Side-chain swaps in a minibinder against Pseudomonas aeruginosa IF-3

The target is translation initiation factor IF-3 from Pseudomonas aeruginosa. Its binding site spans a lysine-rich helix, neighboring loops, and strands that expose both nonpolar side chains and arginines. All structures and binding effects here come from evaluating computer-modelled interfaces, not from measurement.

Target sequence: MIIKREMRQDKRAQPKPPINENISAREVRLIGADGQQVGVVSIDEAIRLAEEAKLDLVEISADAVPPVCRIMDYGKHLFEKKKQAAVAKKNQKQAQVKEIKFRPGTEEGDYQVKLRNLVRFLSEGDKAKVSLRFRGREMAHQELGMELLKRVEADLVEYGTVEQHPKLEGRQLMMVIAPKKKK

Starting binder sequence: SEEEAEEREAKKQALLRELEESEALLSAQFERALAEDRKNLAEARRRAEEEGAAGQQGVDLNELILAATERLKEYLMGEMRKELEEDRALD

Folding the sequences together gives this model.
């Protein structure tokens, strides 16, 4: 048995250990759930024993010849529940659409406040709906509203991607910007 | 709705409790396993004192098993602690 030369002591980068069918060795040195050293057995026998105990077969050392495996509860069901919960939280946040309303004559100070909120919404993973309602004579100057929305689009280019381009629907001009995915 | 918010909070707290219980169970499992591994190593060392070089192979094997089990405990408990801290921070 060549143990010393093949042993690795890298605590910072320990990869996820192989379990059950992911173990590639044909024979393993098996340790039972109670710590009993069973000895060298075939991988099929080791898996059978783990299944009889309703536990997992975990490769704890690949450096030994044969690799050492232990029968234990790896907690895989718990990790699956955590994965499902994380997906549910992400989906809930991604479904939110936050709206900011502008006016054709929005002054610069108010513009910057609203822009900061749009950046925050996109940074938090929410979609941003940007809308502008025309009133009375403002309908005659729709190009000013379009210019404002184009400015907002340009100012948000680093934070989001236009999902719905500016469209006039009745007296309301609107667009939707989706957040960019993180690397 | 107020009922939907309460239901979501209850499900979150139930998940956190399950994670904490599973952490405790996993920790207890490792404590039992490490206790047995240490016992086996101590026995191997006593045999090596009586048998000399012939017993050293048993010591080497049991040292490897103990170290590997400790590394696995550190890995799994670390992964669970990171998840618990992340989930608690959402409170």

The binder meets the site with two helices. Each variant is compared with the baseline, the best design up to that point. Target residues are labelled as such, and all others belong to the binder.

Variant 1. E79V replaces a helix 2 glutamate that only grazes target F79 and K82. The swap is predicted to be harmless, and the baseline stays. The valine rests against target F79, but this small nonpolar contact apparently adds little.

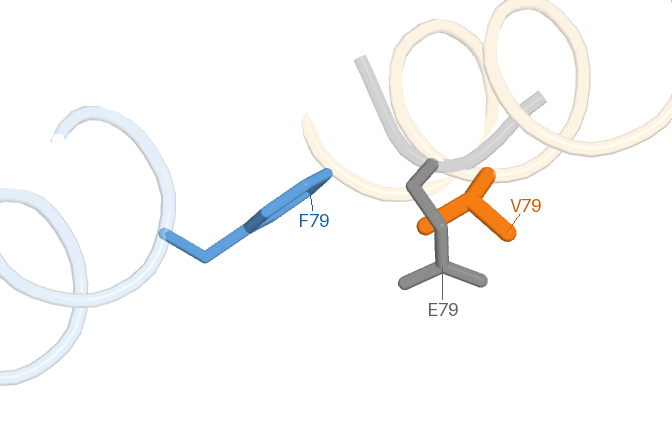
E79V beside target F79, with the old side chain in gray, the new one in orange and the target in blue. The close-ups each come from a single predicted structure, whose polar contacts are dashed; the description keeps to bonds found in a majority of the models.

Variant 2. Q29Y+T69N+Y75F+E83L alters both helices. In helix 1, Q29 touches target M72 and hydrogen-bonds to the backbone of target D73. In helix 2, T69 hydrogen-bonds to target R70, Y75 lies along target Q14, K16 and P17, and E83 touches target K82. The set is predicted to destabilize the complex greatly and is dropped. Y29 and N69 both bond to target R70, F75 stays on the loop, and L83 adds target F79. Losing the backbone bond may contribute, although no swap is isolated.

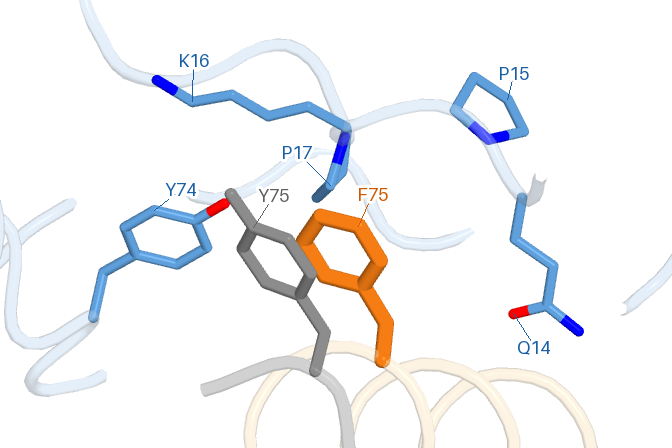
Y75F with target Q14, P15, K16, P17 and Y74.

Variant 3. A35E puts a charge at a helix 1 position that has no lasting target contact. The computed effect is neutral, and the swap is not kept. The glutamate also finds no partner, which probably explains the indifference.

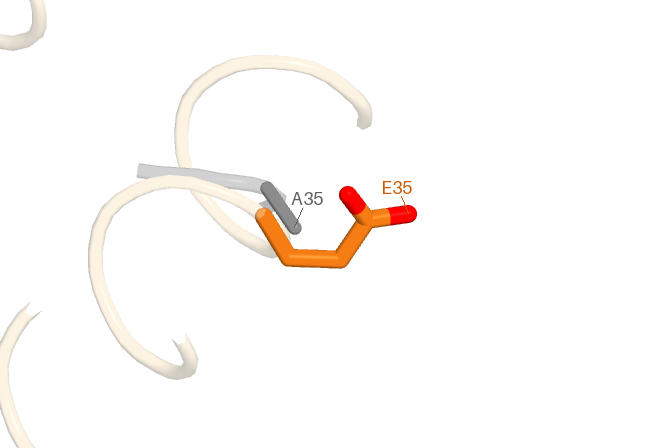
A35E, with no target residue near enough to draw.

Variant 4. Q29Y+T69F+R71Q+L76I replaces the residues that hydrogen-bond to target D73 and R70, along with two more in helix 2: R71, which skims target R8, Q14 and I60, and L76, which touches target Y74 and F79. The result is a predicted loss, so the baseline stands. F69 covers target I60, R70 and M72, Y29 touches target M72, Q71 reaches target M7, and I76 keeps the leucine's partners. Both hydrogen bonds disappear, and the added packing may not repay them.

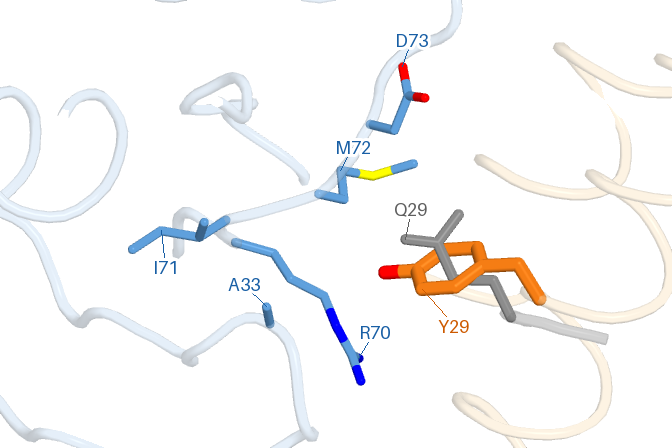
Q29Y with target R70, I71, M72 and D73.

Variant 5. L25E+A33M+E36V+E83I changes three helix 1 residues and one in helix 2. L25 has no stable partner, A33 scarcely reaches target R70, E36 touches target G35, and E83 touches target K82. The combination is computed to be slightly favorable and becomes the baseline. M33 now lies against target R70 and M72, I83 adds target F79, V36 keeps target G35, and E25 remains unpaired. Better nonpolar coverage is a plausible cause, though the credit cannot be divided.

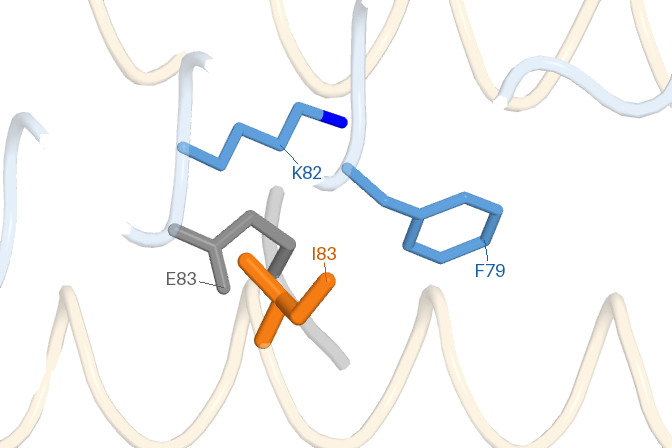
E83I with target F79 and K82.

Variant 6. L64E+D91Q replaces a helix 2 leucine that touches target V68 and the terminal aspartate, which has no regular partner. Predicted stability is essentially unchanged, and neither swap is kept. E64 hydrogen-bonds to target S61, while Q91 only brushes target K89. The new bond may simply offset lost packing, including that of L72 against target V58.

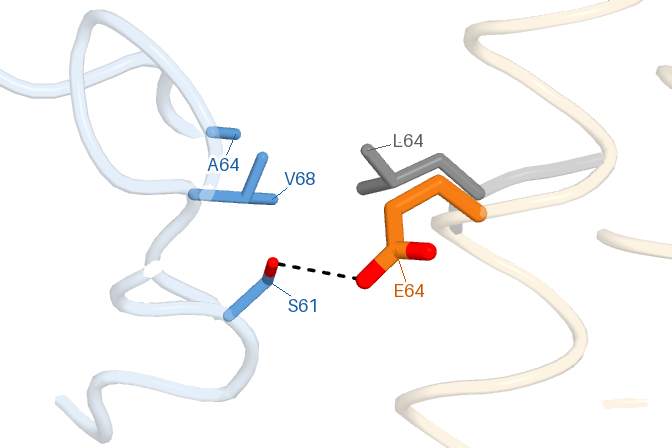
L64E with target S61, A64 and V68.

Variant 7. D91Q alone removes the side-chain charge from that unengaged terminal residue. It is predicted to be harmless, and the baseline is retained. Q91 forms no lasting contact either. This suggests that the two swaps in variant 6 are each roughly neutral and do not mask opposing effects.

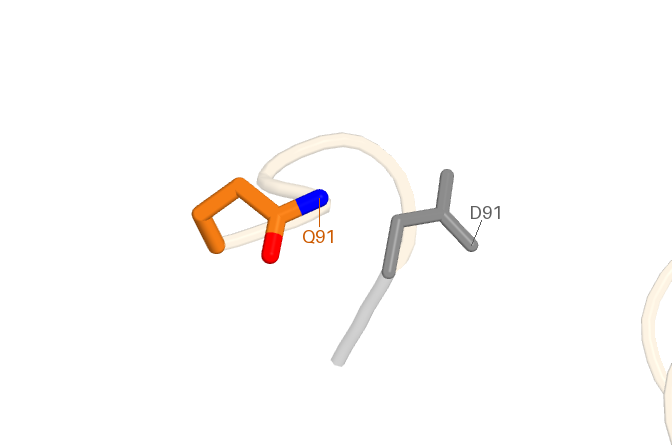
D91Q, with the old binder overlaid on the new pose and no target residue close enough to show.

Variant 8. D37I+M80L replaces the helix 1 aspartate that forms a salt bridge with target R70 and the helix 2 methionine that sits against target L78, F79 and K82. The predicted loss is large, and the pair is discarded. The binder can no longer be placed reliably, so its new contacts are unknown. Isoleucine cannot form the salt bridge, a likely cost, but M80L may also matter.

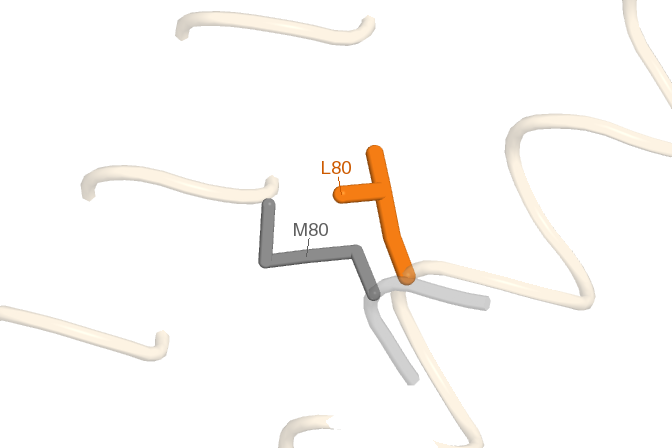
M80L, with the old binder overlaid on the new pose and no target residue within drawing range.

Variant 9. R8A+E18Q removes two charges from helix 1, where R8 has no consistent partner and E18 forms a salt bridge with target K81. The pair is computed to be neutral and is not adopted. A8 stays clear of the target, and Q18 hardly meets target K81. The bridge may be worth little, or a new one between E86 and target K82 may compensate.

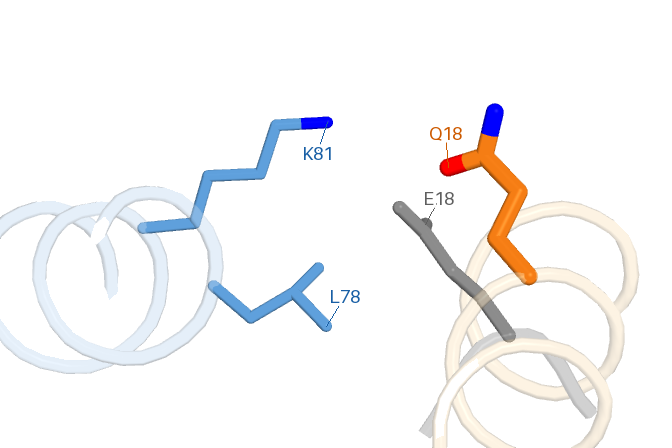
E18Q with target L78 and K81.

Variant 10. L64E+D87V changes two helix 2 residues, the leucine against target V68 and an aspartate bridged to target K89. The pair is predicted to stabilize the complex and becomes the baseline. E64 again hydrogen-bonds to target S61, whereas V87 has no persistent contact. Since L64E brings no predicted gain in variant 6, D87V or the combination may be responsible. The contacts do not explain why.

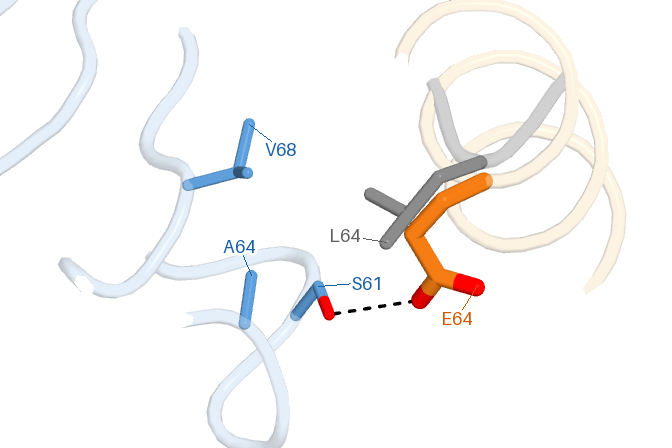
L64E beside target S61, A64 and V68.

Variant 11. L61S+Y75W shrinks a helix 2 leucine that leans on target R29 and enlarges the ring lying along target Q14, K16 and P17. The variant is computed to be unfavorable and is set aside. S61 loses touch with the target, while W75 gives up target Q14 and adds target P15 and Y74. Lost packing, serine's weak helix preference or the bulkier ring could each contribute.

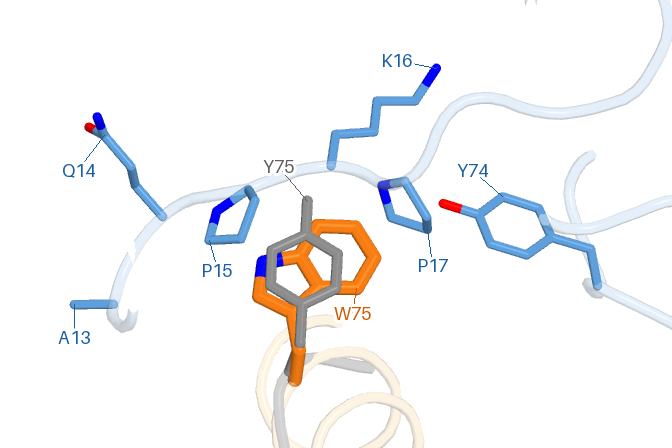
Y75W with target Q14, P15, K16, P17 and Y74.

Variant 12. L76A trims a helix 2 leucine that touches target Y74. It yields a slight predicted gain and is carried forward. A76 makes only glancing contact with target Y74 and L78, and the binder shifts: L15 and L19 leave target K82 for target Q84 and K81, respectively, and E18 regains a salt bridge with target K81. The smaller side chain may let the helices settle more comfortably.

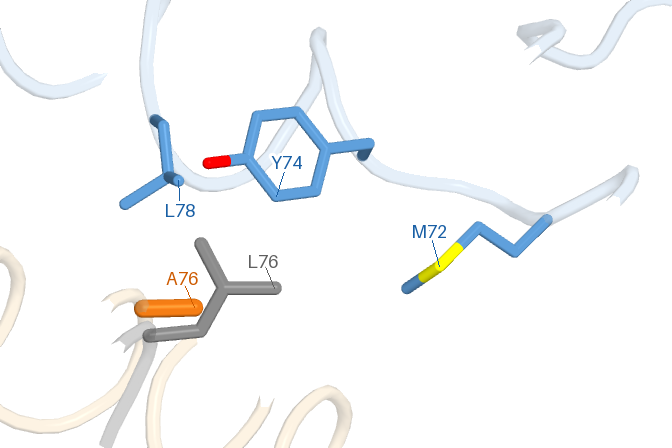
L76A with target M72, Y74 and L78.

Variant 13. L61D+L90H replaces the helix 2 leucine on target R29 and a leucine in the terminal loop that touches target A88 and K89. Neither gain nor loss is predicted, and the baseline holds. D61 forms a salt bridge with target R29, and H90 touches target K89 and Q92. Both positions appear to exchange one contact for another of similar value.

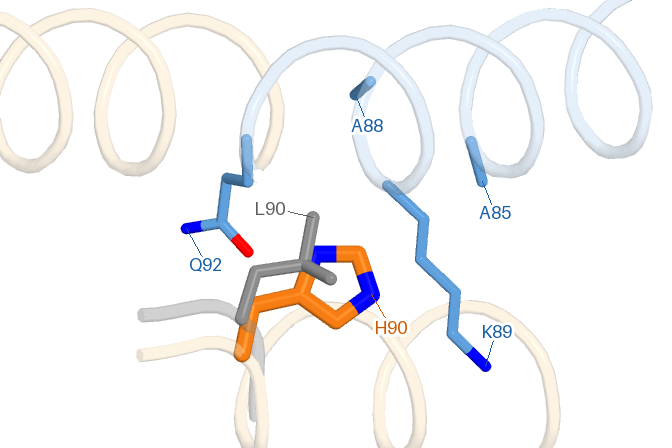
L90H with target A85, A88, K89 and Q92.

Variant 14. V36N+D37Q+L72S+V87M affects both helices. V36 touches target G35, D37 pairs with target R70, L72 nestles among target P17, V58 and M72, and V87 touches target A85 in this baseline. The set is predicted to be very harmful and is rejected. No trustworthy arrangement of the complex emerges. Removing the charge at 37 and the nonpolar bulk at 72 are the likeliest causes. Variant 8 also loses D37, but neither variant isolates it.

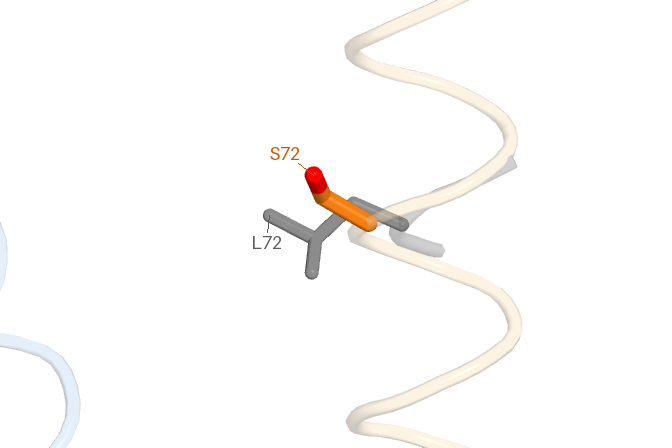
L72S, with the old binder superimposed on the new pose and no target residue near enough to draw.

Variant 15. Y75F removes the hydroxyl from the helix 2 tyrosine on target Q14, K16 and P17. The swap is predicted to be harmless, and tyrosine stays. F75 keeps the same partners, so the ring probably matters more than the hydroxyl. This also points to the other swaps for the predicted loss in variant 2, although the baseline differs.

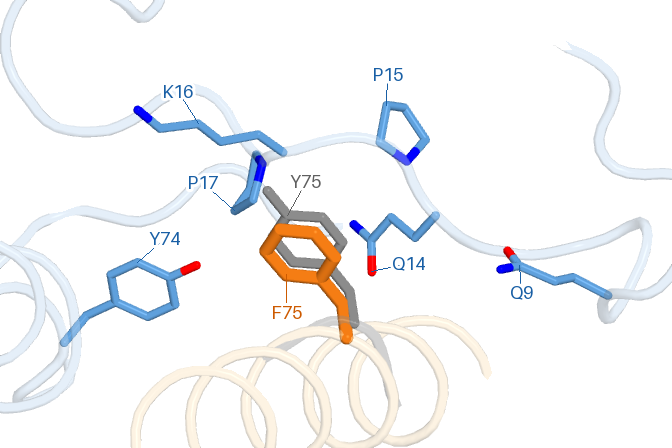
Y75F beside target Q9, Q14, P15, K16, P17 and Y74.

Variant 16. M33W enlarges the helix 1 methionine that lies against target R70 and M72. It is predicted to destabilize the complex and is not kept. W33 retains both partners and hydrogen-bonds to the backbone of target A33, but Q29 loses its contacts with target M72 and D73, including the backbone bond. The rigid ring seems to gain its own contact at the expense of a neighbor one turn away.

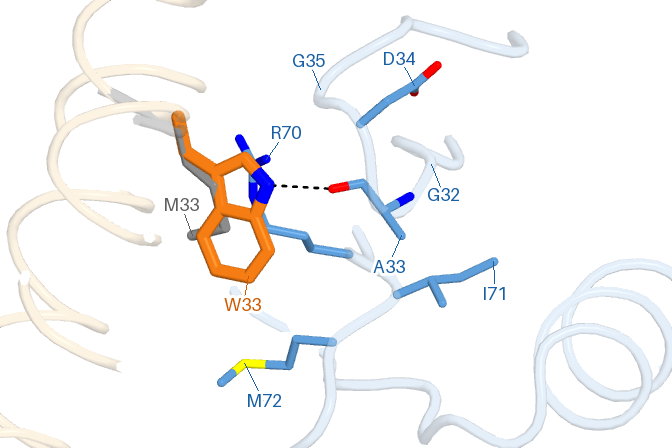
M33W with target A33, G35, R70 and M72.

The best design overall is variant 12, which carries L25E+A33M+E36V+L64E+L76A+E83I+D87V. It shows a large predicted gain over the start, and its interface is modelled with confidence.

Final binder sequence: SEEEAEEREAKKQALLRELEESEAELSAQFERMLAVDRKNLAEARRRAEEEGAAGQQGVDLNEEILAATERLKEYAMGEMRKILEEVRALD

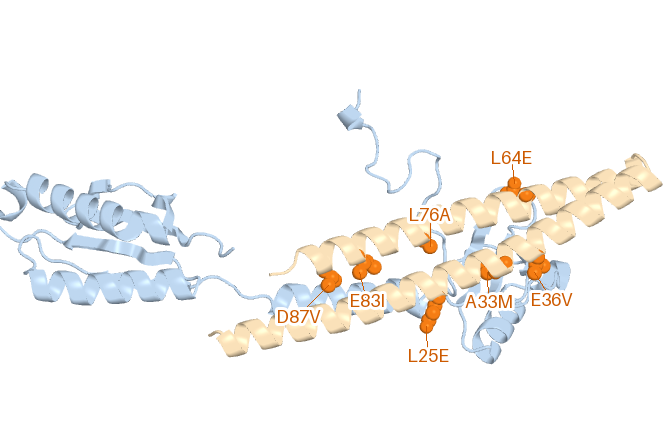
The final complex, with the target in pale blue, the binder in pale orange and side chains that differ from the start as orange spheres.

The predictions favor a binder that combines nonpolar packing around target M72 with well-placed polar groups. F30, M33 and L72 surround that methionine, while I65 and A68 cover target I31 and I60. An acid at 37 and a threonine at 69 engage target R70, and a glutamine at 29 bonds to the backbone of target D73. Every variant that replaces one of these three polar residues is a predicted loss, though always alongside other swaps.

Around this center, the predictions favor moderate size: methionine over tryptophan at 33, tyrosine or phenylalanine at 75 and, slightly, alanine over leucine at 76. The best design also sets nonpolar M80, I83 and V87 along the target helix, bonds E64 to target S61, and pairs E18 and E25 with target K81 and K76. Peripheral salt bridges appear negotiable, and positions 35, 79 and 91 tolerate the swaps tried. The changes to avoid, by these predictions, are a bulky ring at 33 and probably aromatics at 29 or 69, loss of the charge at 37, and a small polar residue at 72.